# Minibinder variants against D-ribose pyranase

The target is D-ribose pyranase from Shewanella pealeana.

Target sequence: MNKHALLNADMNYLAATLGHTDEVTICDAGLPIPAQVKRIDLALTHGVPSFIATVKVWLATSQIEGIVLAQEFADVSPECHQALLAEIEAEQQATGRTFSVEYISHEAFKQRTGHSRAVIRTGECTPYANVIFKTGVVF

Starting binder sequence: MERVIEAIAAGRREEAYEVLLDELEVPDEEVRRRQREYGGSEDDLDELADYFLEFADDDLEILAVAALAAARIGDEERFDRVAAELRRRLQ

Every structure and binding effect described here is a computer prediction rather than a measurement.

## Trial 1: I62V

The starting design is the first template, the sequence on which changes are made. I62V shortens a side chain in binder helix 5 that rests against target V57. The variant's predicted interaction keeps roughly the strength of the template's, and I62 stays.

Valine still reaches target V57 and also meets A53. Either branched, nonpolar side chain seems adequate for this patch.

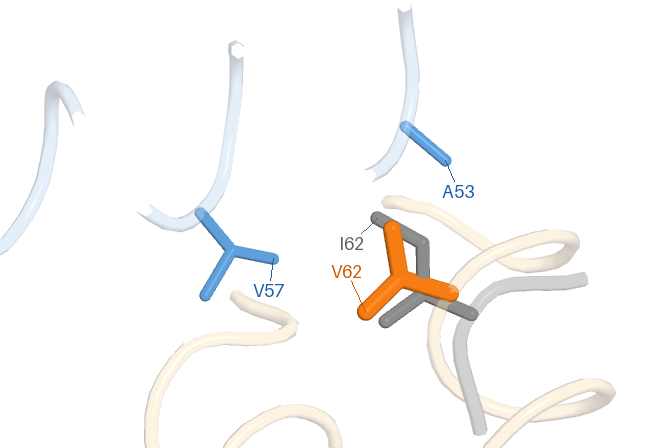
I62V beside target A53 and V57, with the old side chain in gray, the new one in orange and target residues in blue. These views use one predicted model apiece and draw its polar contacts as dashes; the description keeps to bonds found in a majority of the models.

## Trial 2: Y17V

Y17, in binder helix 2, lies against target L44. Consider Y17V, which is predicted to worsen binding greatly. The template keeps Y17.

The variant cannot be placed reliably on the target, so its contacts are unknown. Valine is probably too short to cover the target's leucine as the aromatic ring does.

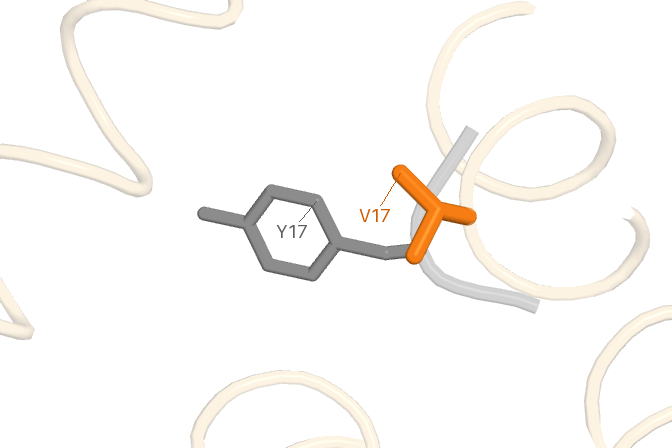
Y17V, with the old binder overlaid on the new pose and no target residue near enough to draw.

## Trial 3: F55E

F55E puts an acid in binder helix 4, where the phenylalanine touches target V57 and T61. With this change, computed binding comes out weaker than for the template, and F55 is retained.

No dependable pose emerges. A likely cause is that glutamate removes nonpolar contact and brings a charge to a surface poorly suited to it.

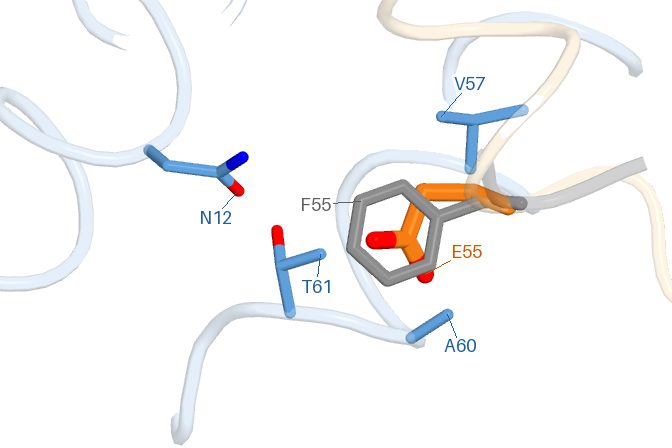
F55E with target N12, V57, A60 and T61.

## Trial 4: E54R

E54R reverses the charge of a residue in binder helix 4 that only grazes target N12. The binder's modelled hold on the target loosens sharply, and the change is dropped.

The variant's placement is uncertain, and the faint original contact does not explain so large a loss.

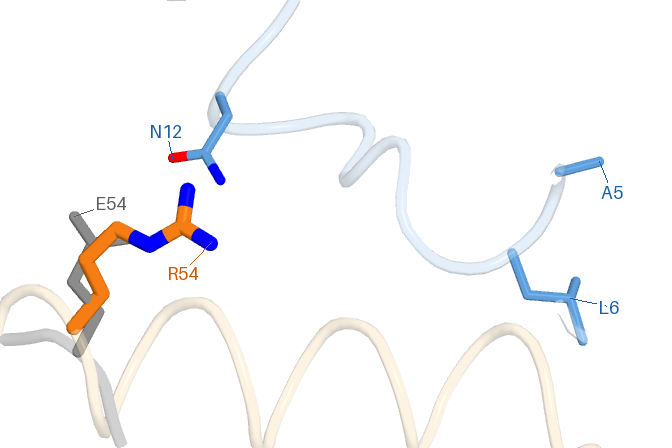
E54R with target A5, L6 and N12.

## Trial 5: Y51M

Y51, in binder helix 4, sits against target M11, V57 and T61 and forms a hydrogen bond with T61. For the Y51M variant, we'd expect binding to be stronger than the template's. It becomes the new template.

Methionine keeps the contacts with target M11 and V57 and gives up the hydrogen bond. Its flexible, nonpolar chain may fit between these helical residues more comfortably than tyrosine does, suggesting that fit matters more here than that bond.

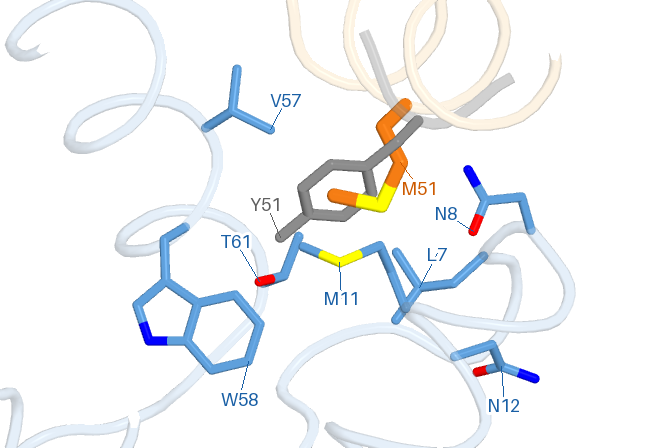
Y51M among target L7, N8, M11, N12, V57, W58 and T61.

## Trial 6: Y38I

Y38 lies in a binder loop and leans on target H46. Assuming the binder acquires Y38I, the predicted complex will probably be less stable. The template is unchanged.

Isoleucine also touches target H46, but binder L24 loses that residue, and the backbone hydrogen bond between binder G39 and target A43 disappears. Gains elsewhere, including binder Y17 against target L44, leave the cause of any loss unclear.

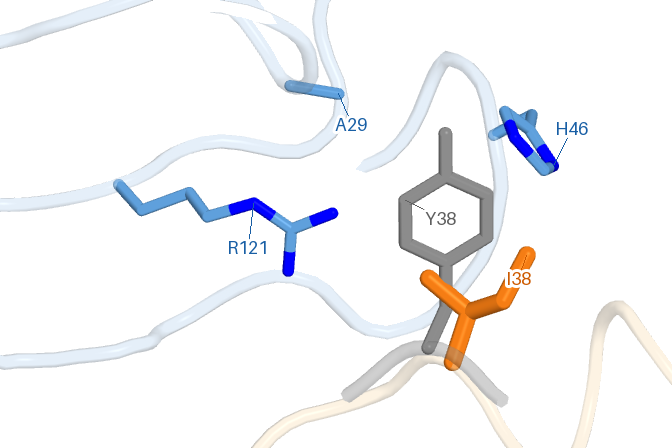
Y38I with target A29, H46 and R121.

## Trial 7: V31E/Y38I

V31E/Y38I pairs the same loop change with one in binder helix 3. V31 has no lasting contact with the target, while Y38 touches target H46. The modelled interaction stays about as strong as the template's, and neither change is kept.

E31 likewise makes no lasting contact, I38 now meets target A43, and binder Q35 gains hydrogen bonds to target T45 and the H46 backbone. V31E may offset a cost of Y38I indirectly, though that cost is itself uncertain.

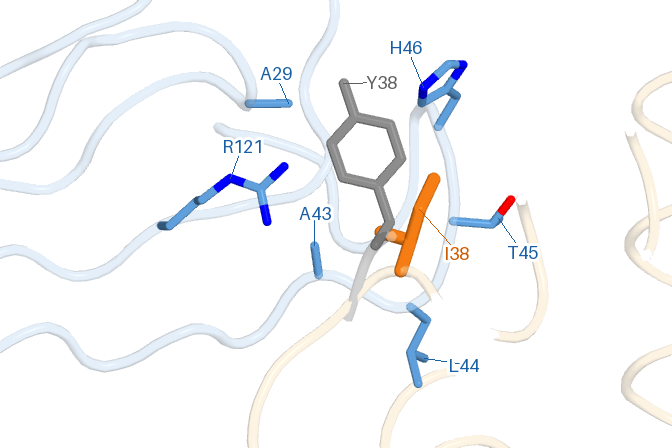
Y38I from the V31E/Y38I variant, with target A29, A43, L44, T45, H46 and R121.

## Trial 8: L48V

L48, in binder helix 4, nestles against target L42 and P49. Consider L48V, which tends to worsen binding in the prediction. Leucine stays.

The binder's new valine touches target L42 but falls short of P49, and contacts around the binder's Y38 loop also shift. Leucine's extra length appears necessary to span these nonpolar residues of the target loop.

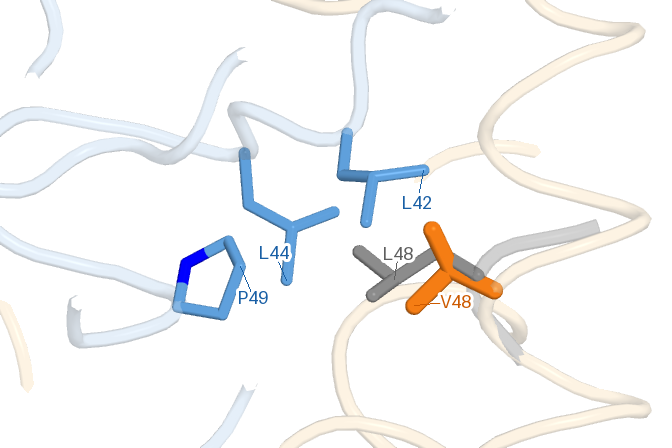
Binder change L48V with target L42, L44 and P49.

## Trial 9: Q35W

Q35W places a large ring in binder helix 3, where glutamine just brushes target T45. With Q35W, predicted binding comes out weaker than for the template, so Q35 remains.

Tryptophan spreads over target L44, T45 and H46. However, binder L24 and Y38 lose target H46, and binder G39 loses its backbone bond to target A43. The ring may displace its neighbours, although new hydrogen bonds elsewhere make the balance hard to read. A side chain can touch more of the target without improving the design.

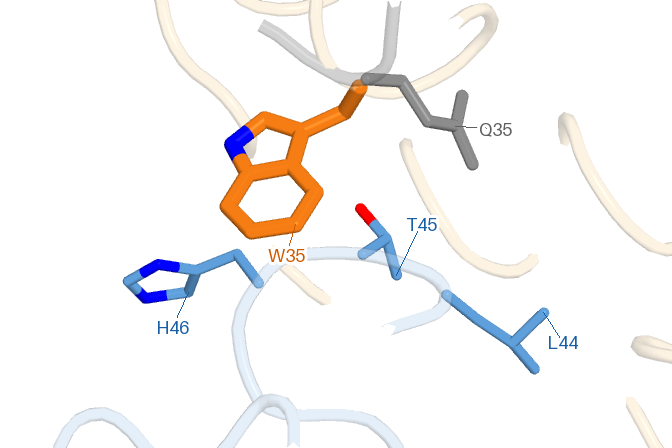
Q35W with target L44, T45 and H46.

## Trial 10: Y38I/G39F

Y38I/G39F alters adjacent residues in the binder loop. Y38 contacts target H46, and G39 makes a backbone hydrogen bond with target A43. With both changes, the binder's predicted hold loosens greatly, and the pair is set aside.

No trustworthy arrangement of the complex results. Phenylalanine may block the close backbone approach that glycine permits. Y38I alone is milder on this template, which points to G39F or to the combination.

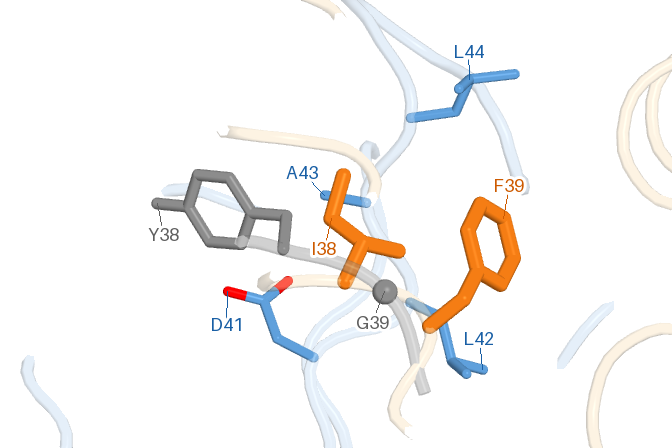
Y38I/G39F with target D41, L42, A43 and L44, the old binder superposed on the new pose.

## Trial 11: Q35V/D44L

Q35, in binder helix 3, lightly touches target T45. D44, in binder helix 4, contacts target D41 and hydrogen bonds to its backbone, while lying near the like charge of target D10. For Q35V/D44L, we'd expect binding to be far weaker than the template's. Neither change is carried forward.

The pose is too uncertain to assign contacts. Leucine cannot replace the aspartate's side-chain hydrogen bond, and valine is less favorable in a helix than glutamine, so either change could be responsible.

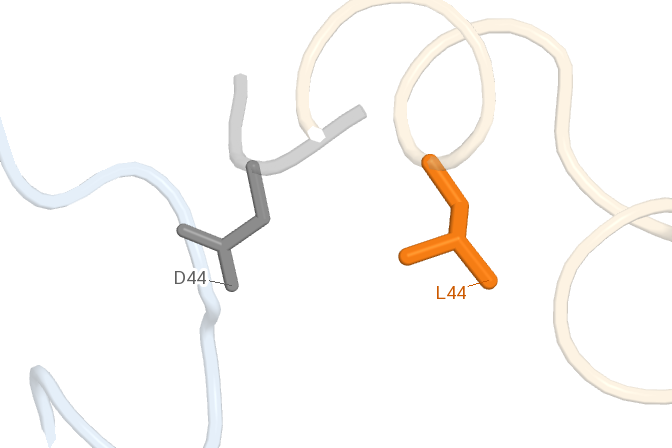
D44L, with the old binder overlaid on the new pose and no target residue within drawing range.

## Trial 12: D46R/E47F

Both positions lie in binder helix 4. D46 has no consistent target contact. E47 touches target D10 and M11 and hydrogen bonds to their backbone, placing its negative charge near that of D10. Assuming the binder acquires D46R/E47F, the complex is predicted to be more stable. This variant becomes the template.

R46 only skims target N8, while F47 settles against target M11, I40 and L42. Covering that nonpolar patch and easing repulsion from target D10 is a plausible explanation, but neither change is tested alone.

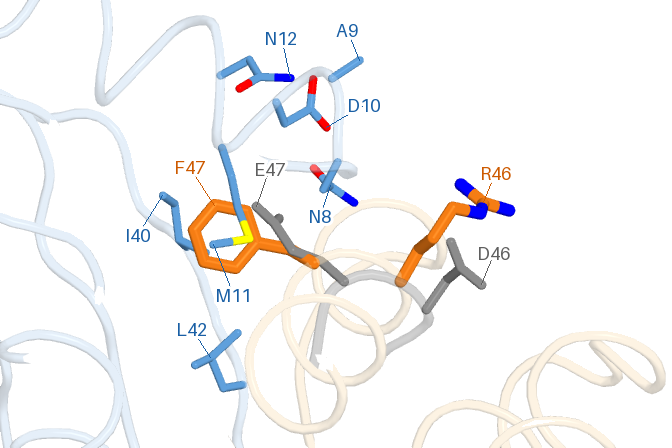
D46R/E47F with target N8, A9, D10, M11, N12, I40 and L42.

## Trial 13: L20Y/A69M

L20Y/A69M enlarges two binder residues. L20, in helix 2, contacts target T45 and V48, and A69, in helix 5, scarcely reaches target L44. The variant's computed interaction loses a great deal of strength against the template, which stays as it is.

The binder finds no well-defined position. The larger side chains may crowd the target loop or disturb the binder's own helix packing, and their effects cannot be separated.

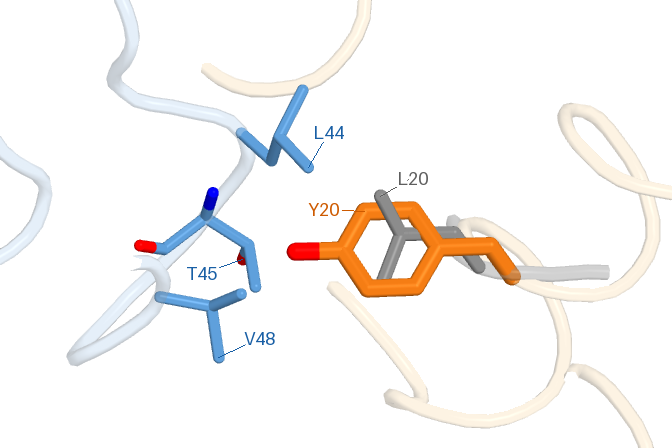
L20Y with target L44, T45 and V48, the old binder superposed on the new pose.

## Trial 14: Y38I

In the current template, binder loop residue Y38 lies along target A43, L44, T45 and H46 and hydrogen bonds to target R121. Consider Y38I in this setting, where it tends to leave predicted binding alone. Y38 is retained.

Isoleucine keeps target A43, L44 and T45 but loses H46 and R121. Small rearrangements may compensate, such as binder M51 reaching target W58. Tyrosine's advantage, if any, seems to depend on the rest of the binder.

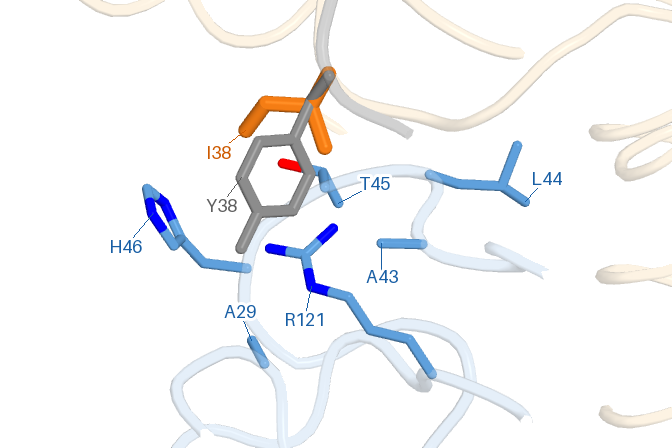
Y38I beside target A29, A43, L44, T45, H46 and R121.

## Trial 15: D43K

D43K reverses a negative charge in binder helix 4 that sits close to the similarly charged target D10. With D43K, modelled binding comes out about equal to the template's, and the change is not adopted.

Lysine touches target D10 but also approaches the positive target K38, so it may exchange one repulsion for another.

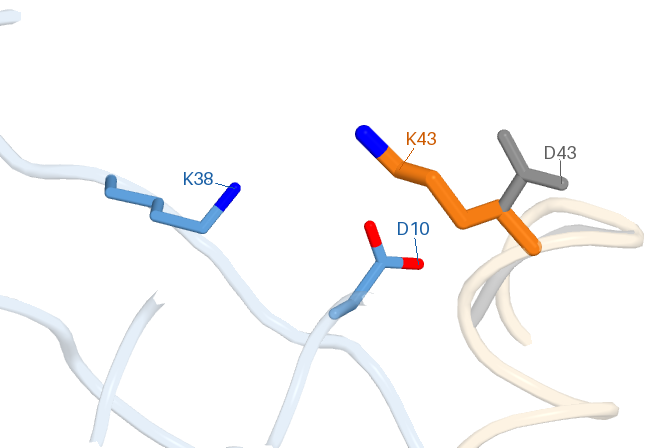
D43K with target D10 and K38.

## Trial 16: M51W

M51W introduces a bulky aromatic residue into binder helix 4, where methionine contacts target M11, V57 and T61. With M51W, the binder's predicted hold on the target tightens, and the variant takes over as template.

Tryptophan retains target M11 and V57, extends to L42, T54 and W58, and hydrogen bonds to T61. Its broad ring system probably fills this largely nonpolar pocket better than methionine or tyrosine. Tyrosine also bonds to target T61, so that bond alone is unlikely to explain the gain.

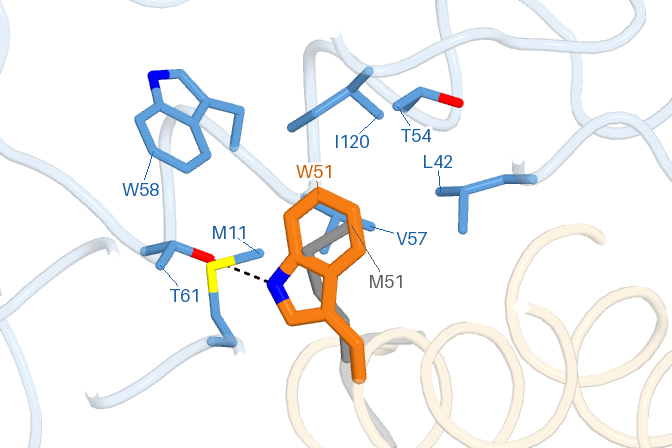
M51W among target M11, L42, T54, V57, W58, T61 and I120.

## Trial 17: E37D/F47R

E37, in binder helix 3, hydrogen bonds through its backbone to target R121. F47, in binder helix 4, contacts target N8, D10, M11, I40 and L42. For E37D/F47R, we'd expect binding to be on par with the template's. The template stands.

D37 has no persistent target contact. R47 leaves the nonpolar patch, forms a salt bridge with target D10 and bonds through its backbone to target N8. Charge pairing may make up for the lost packing, although the accompanying E37D keeps this tentative.

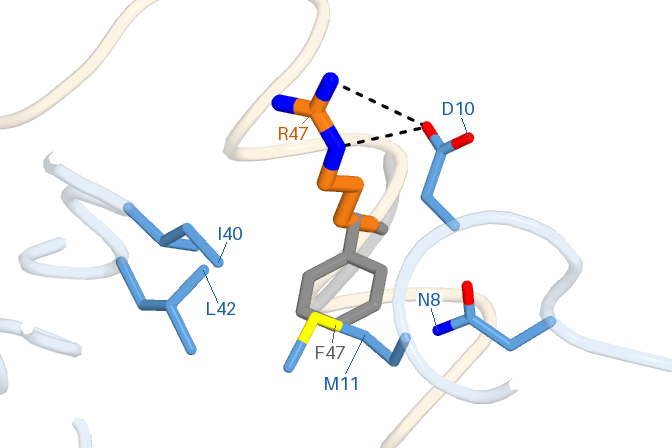
F47R with target N8, D10, M11, I40 and L42.

## The best design

The best design is the template from trial 16. It carries D46R/E47F/Y51W relative to the start, with position 51 passing through methionine, and is predicted to bind far better than the starting design, with a confidently modelled interface.

Final binder sequence: MERVIEAIAAGRREEAYEVLLDELEVPDEEVRRRQREYGGSEDDLRFLADWFLEFADDDLEILAVAALAAARIGDEERFDRVAAELRRRLQ

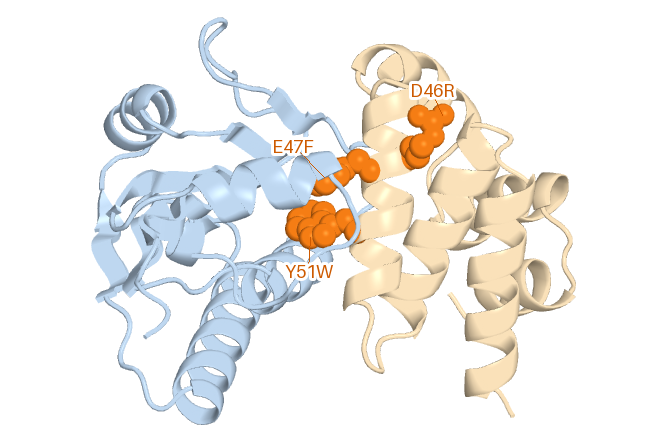
The whole final complex, with the target in pale blue, the binder in pale orange and side chains that differ from the start as orange spheres.

## What this target wants from a binder

The predictions favor large nonpolar side chains along binder helix 4, facing target M11, L42, P49 and the helix bearing V57. Tryptophan is the best residue tried at binder position 51, leucine outperforms valine at 48, and phenylalanine outperforms glutamate at 55. Binder F52 shares this face but is untested. Near target D10, the binder pair R46/F47 is preferred to the original acids, and arginine at 47 is comparable when accompanied by E37D.

Along the target loop from A43 to V48, the predictions favor keeping the binder's aromatic Y17 and polar Q35. They also support keeping the binder's aliphatic L20, small G39 and A69, and hydrogen-bonding D44, though only through paired changes. In the best design, binder R72 also bonds to the backbone of target L44, and binder D59 forms a salt bridge with target K56; neither is varied.

Binder position 62 tolerates valine, 43 tolerates lysine, and 38 accepts isoleucine in some settings. The predictions argue against shortening binder residues 17 or 48 to valine, placing an acid at 55, switching 54 to arginine, or adding bulky rings opposite the target loop.